The starting design was a 63-residue helical minibinder that lay with its first helix against a strand and the neighbouring loops of its target, an AAA family ATPase from Paenibacillus.

Target sequence: MKQILFVGQYDKTDLLFYLAKVLSQSKKVLIADYSGGRYEFAFPKIEMDSDLQEYDGFDVRENLKDYDSLQALLQESSYDIVLIDQERSETLKKWPAADHYYLVSSYDNPTMMQNVRLIHSFFEDKPVAELFTFRKILYEVHDTNNETFINDLMEKYPIHWEESLTYYPDERDLTLKIKNQFSNSVRMKGLSRPYKDVIKTIVSDILEISLKETITMMKQIERRN

Starting design: GYDMDPAGLAQADRKARRLYKSLEKFLPAAAVAEVKDEYERLMGEGRPHEALKYLQDFLKRLQ

Backbone model:
């Protein structure tokens, strides 16, 4: 089982749905919602009285508030991959080691400062002799000319930064996000090339497969819907 | 597996060197010393994918 931590005070619901859609073609996938409510209206619900929902071949556990609740679910159900949407600084203090770490941000100053608080909480109780590898996913950015600014804000924390992924939303992606919120299917046909490239890279990282293999997987999904 | 073409080897070399610099910056000298000889051996033998994996596995053991 792999745990993938997406840290950031930024709406990642569509990204995680796309990642879960691709990964769930061969793996049992859970999205663990520590976003503080972003998933409540982000997809159609099958069972109105449950915090555990099924969405287009993967599961979503909504509105988690502590690690023990996730741990209990993981003991009761067998998942291959857990995608964790993390915006809760209190649970980050005690978060066990994950397999992959992403920082989701933009250059909007409130977002960056909230993300500094999250990173502070993540490292608050960590041993001095640890080094963590993070990859940034930068929204509303056409290029990486300013990515060192975030590195500088977090300079005192023991982070090794992998190469950043950048994405500037376009109308096609925003339109599809909204359509998917009202659909029992996560559609990916018509996503912009830049957004598909972000998704491919993250899937390639998680599954430890080539980008060529990942491209093939995504083309098959697009042909089915 | 790892990419054996010149571009893939160059990319792995850059990634391994960047990770090693991060280890030197943030970890105690004793911890860096545990990996230095094997890292340098693999890099000197033109095996940067294995050097990168070796450093990544080391960091996971510390967690």

Binder residues Leu19 and Ser22 met the target's His160, while Phe26 rested against the target's Leu131, Tyr157 and Pro158. The binder's Leu23, Leu27, Leu59 and Gln63 also gathered around that target leucine. All structures and binding effects described here were computed, and none was tested experimentally. Each variant was compared with the parent sequence, meaning the best design up to that point.

Introduced into the binder, aspartate in place of Phe26 severely compromised predicted affinity. The phenyl ring had covered target residues Leu131, Tyr157 and Pro158, and the variant could not be placed reliably. A short, charged side chain was probably a poor match for this largely nonpolar patch.

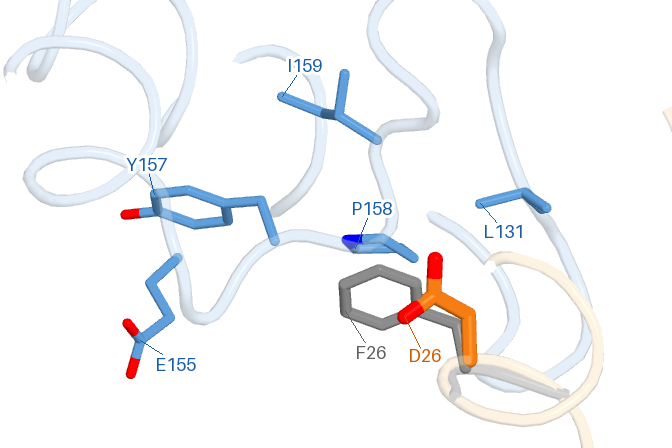
Aspartate (orange) in place of Phe26 (gray), overlaid on the parent's pose, with target Leu131, Tyr157 and Pro158 in blue. Dashes in these pictures mark polar contacts in a single prediction; a bond that most other predictions lack is treated as absent in the text.

With isoleucine in place of Phe26, the parent sequence remained by far the better predicted binder. Again no dependable binding mode emerged. Hydrophobicity alone seemed insufficient, perhaps because a branched chain lacks the reach and flat face of a ring.

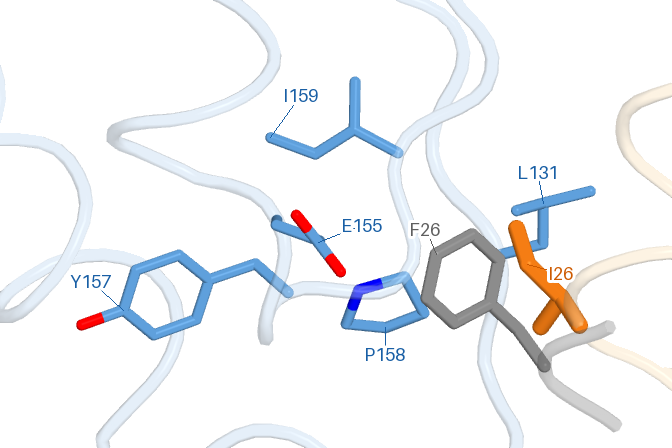
Isoleucine in place of Phe26, with target Leu131, Tyr157 and Pro158.

Modelled binding strength with histidine in place of Leu19 was far lower than for the parent sequence. Leucine had lain against the target's His160, whereas the variant's position was uncertain. A polar, rigid imidazole may have been unable to reproduce that aliphatic contact.

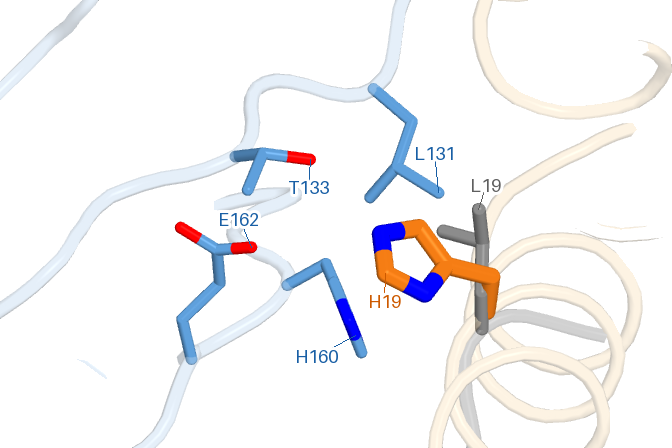
Histidine in place of Leu19, overlaid on the parent's pose, with target Leu131, Thr133 and His160.

Methionine in place of Arg18 hardly moved predicted binding and was not retained. Arginine had donated a hydrogen bond to the backbone of the target's Trp161, while methionine only grazed the adjacent His160. That bond therefore appeared dispensable.

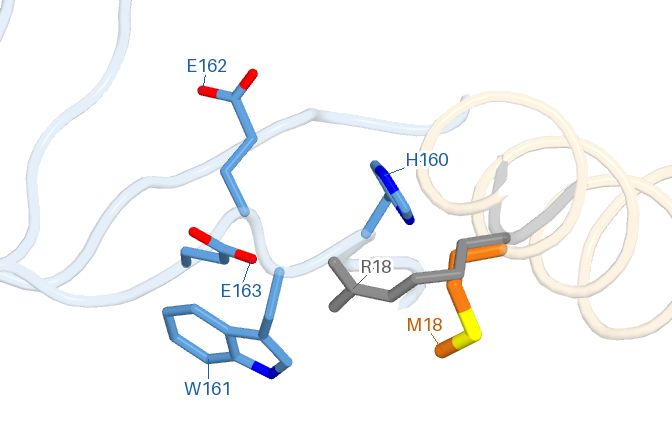
Methionine in place of Arg18, with target His160 and Trp161.

The variant with phenylalanine in place of Leu19 was predicted to engage the target less strongly than the parent sequence did. No trustworthy arrangement replaced leucine's contact with target His160. The penalty was milder than with histidine, suggesting that rings fitted poorly here and that polarity added to the cost.

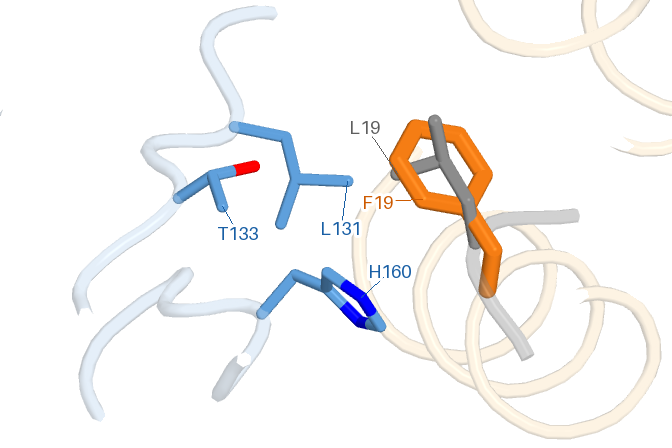
Phenylalanine in place of Leu19, with target Leu131, Thr133 and His160.

Tryptophan in place of Phe26 gave an improved computed affinity. The indole kept the contacts with target Leu131, Tyr157 and Pro158 and also reached Lys156, so its broader aromatic face probably covered the patch more fully. This variant became the parent sequence.

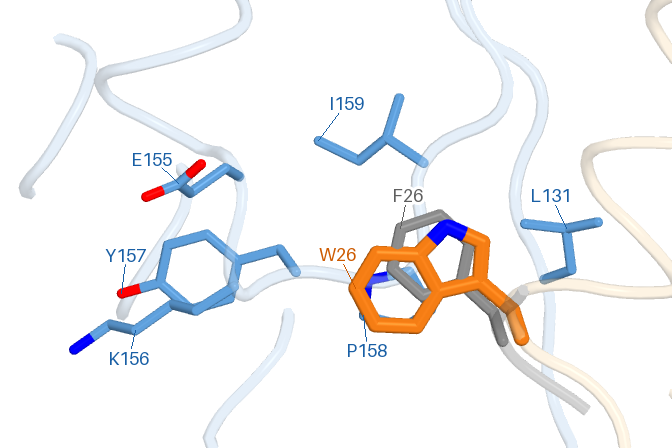
Tryptophan in place of Phe26, with target Leu131, Lys156, Tyr157 and Pro158.

Once leucine stood in place of Trp26, the new parent sequence was expected to be much the better binder. Without the indole that had spanned target Leu131 and Lys156 to Pro158, the binder found no convincing position. Together with the isoleucine result, this pointed to a need for a large aromatic surface.

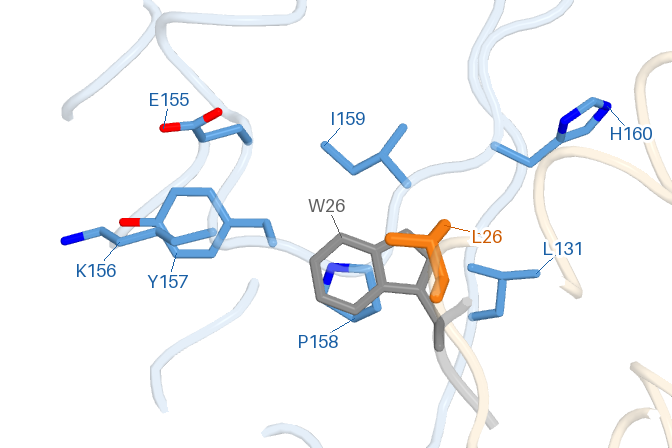
Leucine in place of Trp26, with target Leu131, Lys156, Tyr157 and Pro158.

Predicted binding with leucine in place of Gln63 fell far below that of the parent sequence. The terminal glutamine had hydrogen-bonded to the backbone of target Leu131 and leaned on the neighbouring Phe132. The variant's placement was unresolved, but a leucine side chain cannot form that bond, which plausibly contributed.

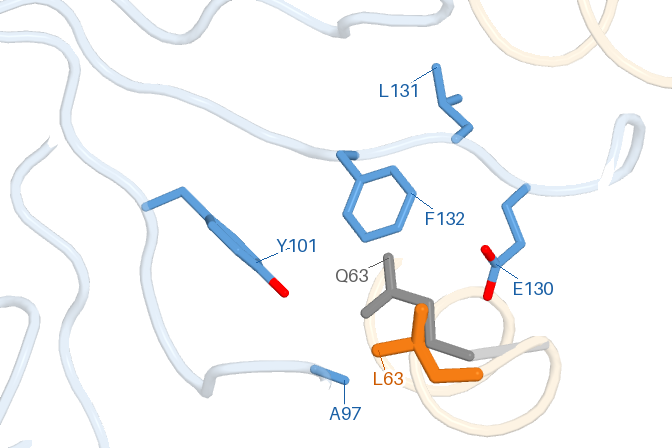
Leucine in place of Gln63, overlaid on the parent's pose, with target Glu130, Leu131 and Phe132.

Alanine in place of Gln63 impaired modelled binding, though less than leucine had. Its methyl group merely brushed target Glu130, giving up both the hydrogen bond and the contact with target Phe132. Both results suggested that the amide mattered, with leucine's branched bulk possibly an additional burden.

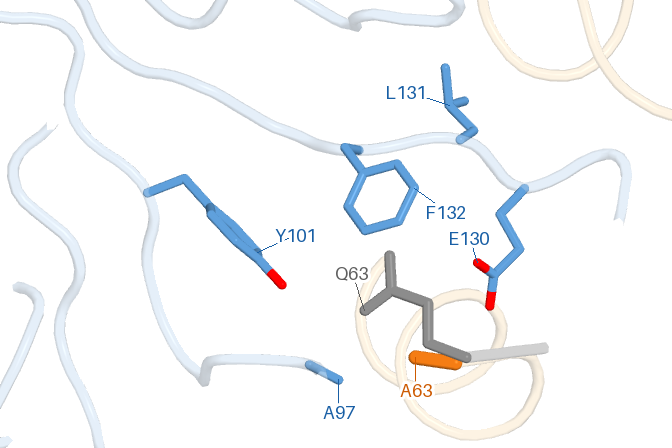
Alanine in place of Gln63, with target Glu130, Leu131 and Phe132.

The variant carrying arginine in place of Ser22 was computed to engage the target far less strongly than the parent sequence did. Serine had nestled against target His160 and hydrogen-bonded to it. The variant had no reliable pose, conceivably because so long a side chain could not fit where the helix approached the target closely.

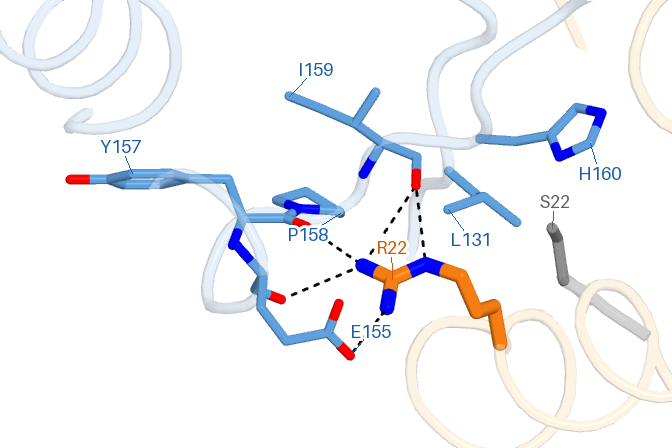
Arginine in place of Ser22, with target Leu131, Pro158 and His160.

Introducing arginine in place of Lys15 raised predicted affinity. Lysine had sat near the like charge of target Arg135. Arginine did too, but it also formed a salt bridge with target Glu162 and lay against both that residue and Glu163, which probably offset the repulsion. The mutation joined Trp26 in the parent sequence.

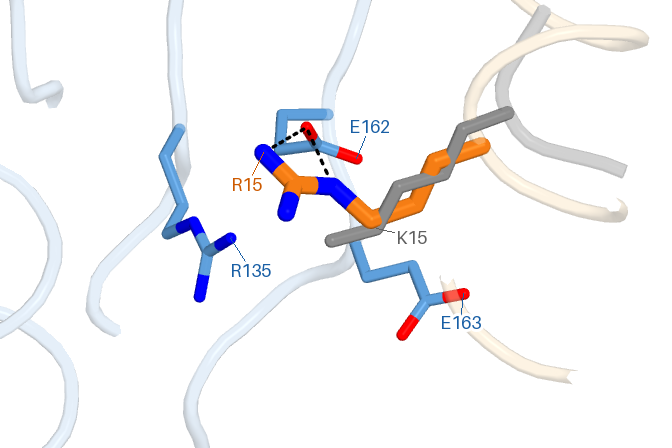
Arginine in place of Lys15, with target Arg135, Glu162 and Glu163.

With serine in place of Gly1, the parent sequence was roughly matched as a predicted binder and stayed unchanged. A hydrogen bond between the backbones of glycine and target Glu208 gave way to one between serine and target Glu213, apparently an even exchange at the end of the chain.

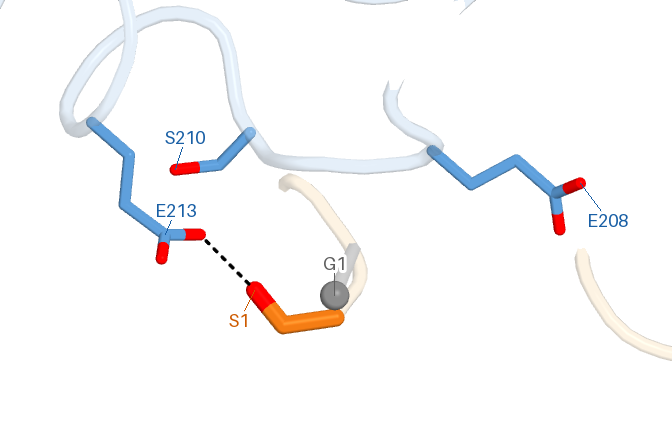
Serine in place of Gly1, with target Glu208, Ser210 and Glu213.

Computed binding strength with leucine in place of Arg18 was about level with the parent sequence, so arginine stayed. Like methionine, leucine lost the bond to the backbone of target Trp161 and only skimmed His160 beside it. Elsewhere, binder Leu23 settled onto target Leu131, and binder Gln63 lost a contact with target Glu130. Position 18 again seemed tolerant.

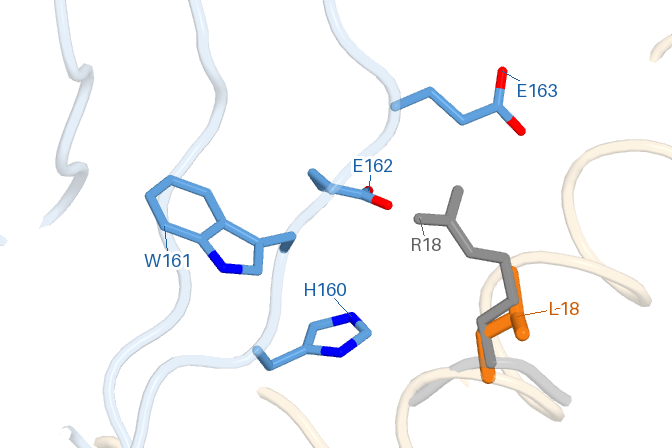
Leucine in place of Arg18, with target His160 and Trp161.

Threonine in place of Ser22 greatly weakened predicted binding. The local contacts did not explain this, since threonine kept the hydrogen bond and packing with target His160 and also touched target Leu131. However, binder Lys53 lost a salt bridge to target Glu208, and binder Gln63 came away from target Glu130 and Phe132. The extra methyl group may have shifted the whole binder.

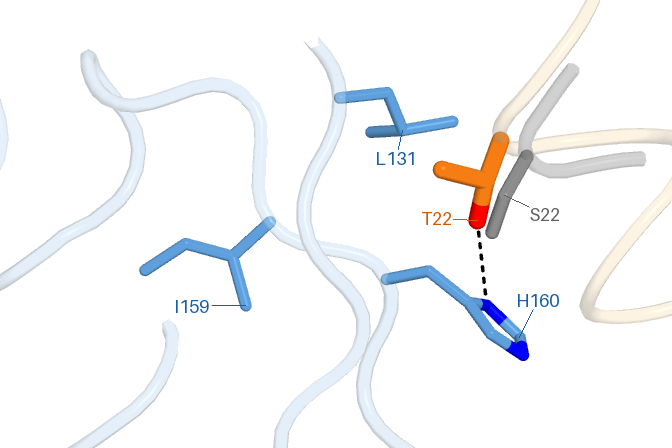
Threonine in place of Ser22, with target Leu131, Ile159 and His160.

The variant with isoleucine in place of Leu23 was predicted to engage the target more strongly than the parent sequence did, and it was kept. Leucine in this parent made only glancing contact with target Leu131, as did isoleucine. The benefit was probably indirect: binder Leu27 gained packing against target Glu130 and Leu131, although binder Gln63 lost its contact with that glutamate.

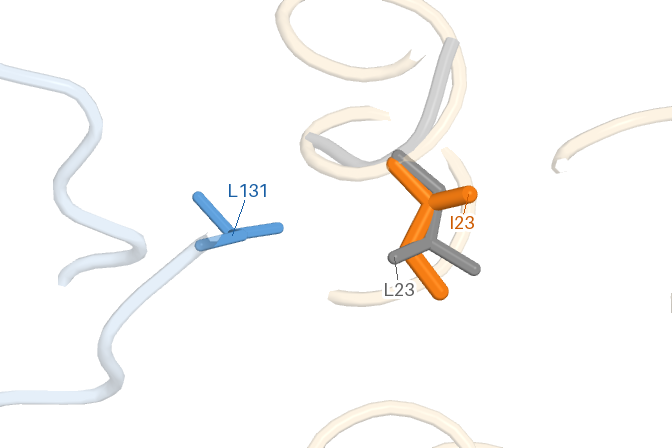
Isoleucine in place of Leu23, with target Leu131.

The best design overall thus carried arginine in place of Lys15, isoleucine in place of Leu23 and tryptophan in place of Phe26. Its interface was modelled with confidence, and its predicted binding was far better than that of the starting design.

Final design: GYDMDPAGLAQADRRARRLYKSIEKWLPAAAVAEVKDEYERLMGEGRPHEALKYLQDFLKRLQ

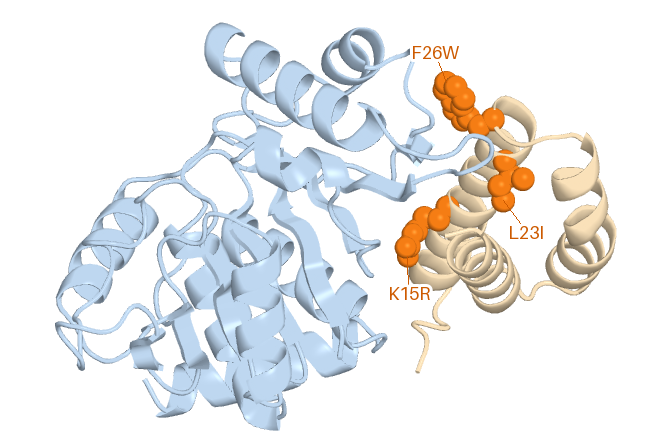
The final complex, with the target pale blue, the binder pale orange and the mutated side chains Arg15, Ile23 and Trp26 as orange spheres.

Taken together, the predictions favoured an interface built around the target's Leu131 and its stretch from Lys156 to His160. On the binder, they preferred a large aromatic residue at position 26, ideally tryptophan, with leucine at 19 and a small serine at 22 against target His160, and glutamine at 63 to bond with the target backbone. Arginine at 15 added a salt bridge to target Glu162, and isoleucine at 23 appeared to help seat the loop bearing binder Leu27. Positions 1 and 18 tolerated the mutations tried. The models argued against acidic or aliphatic residues at 26, rings at 19, side chains larger than serine at 22 and nonpolar replacements at 63.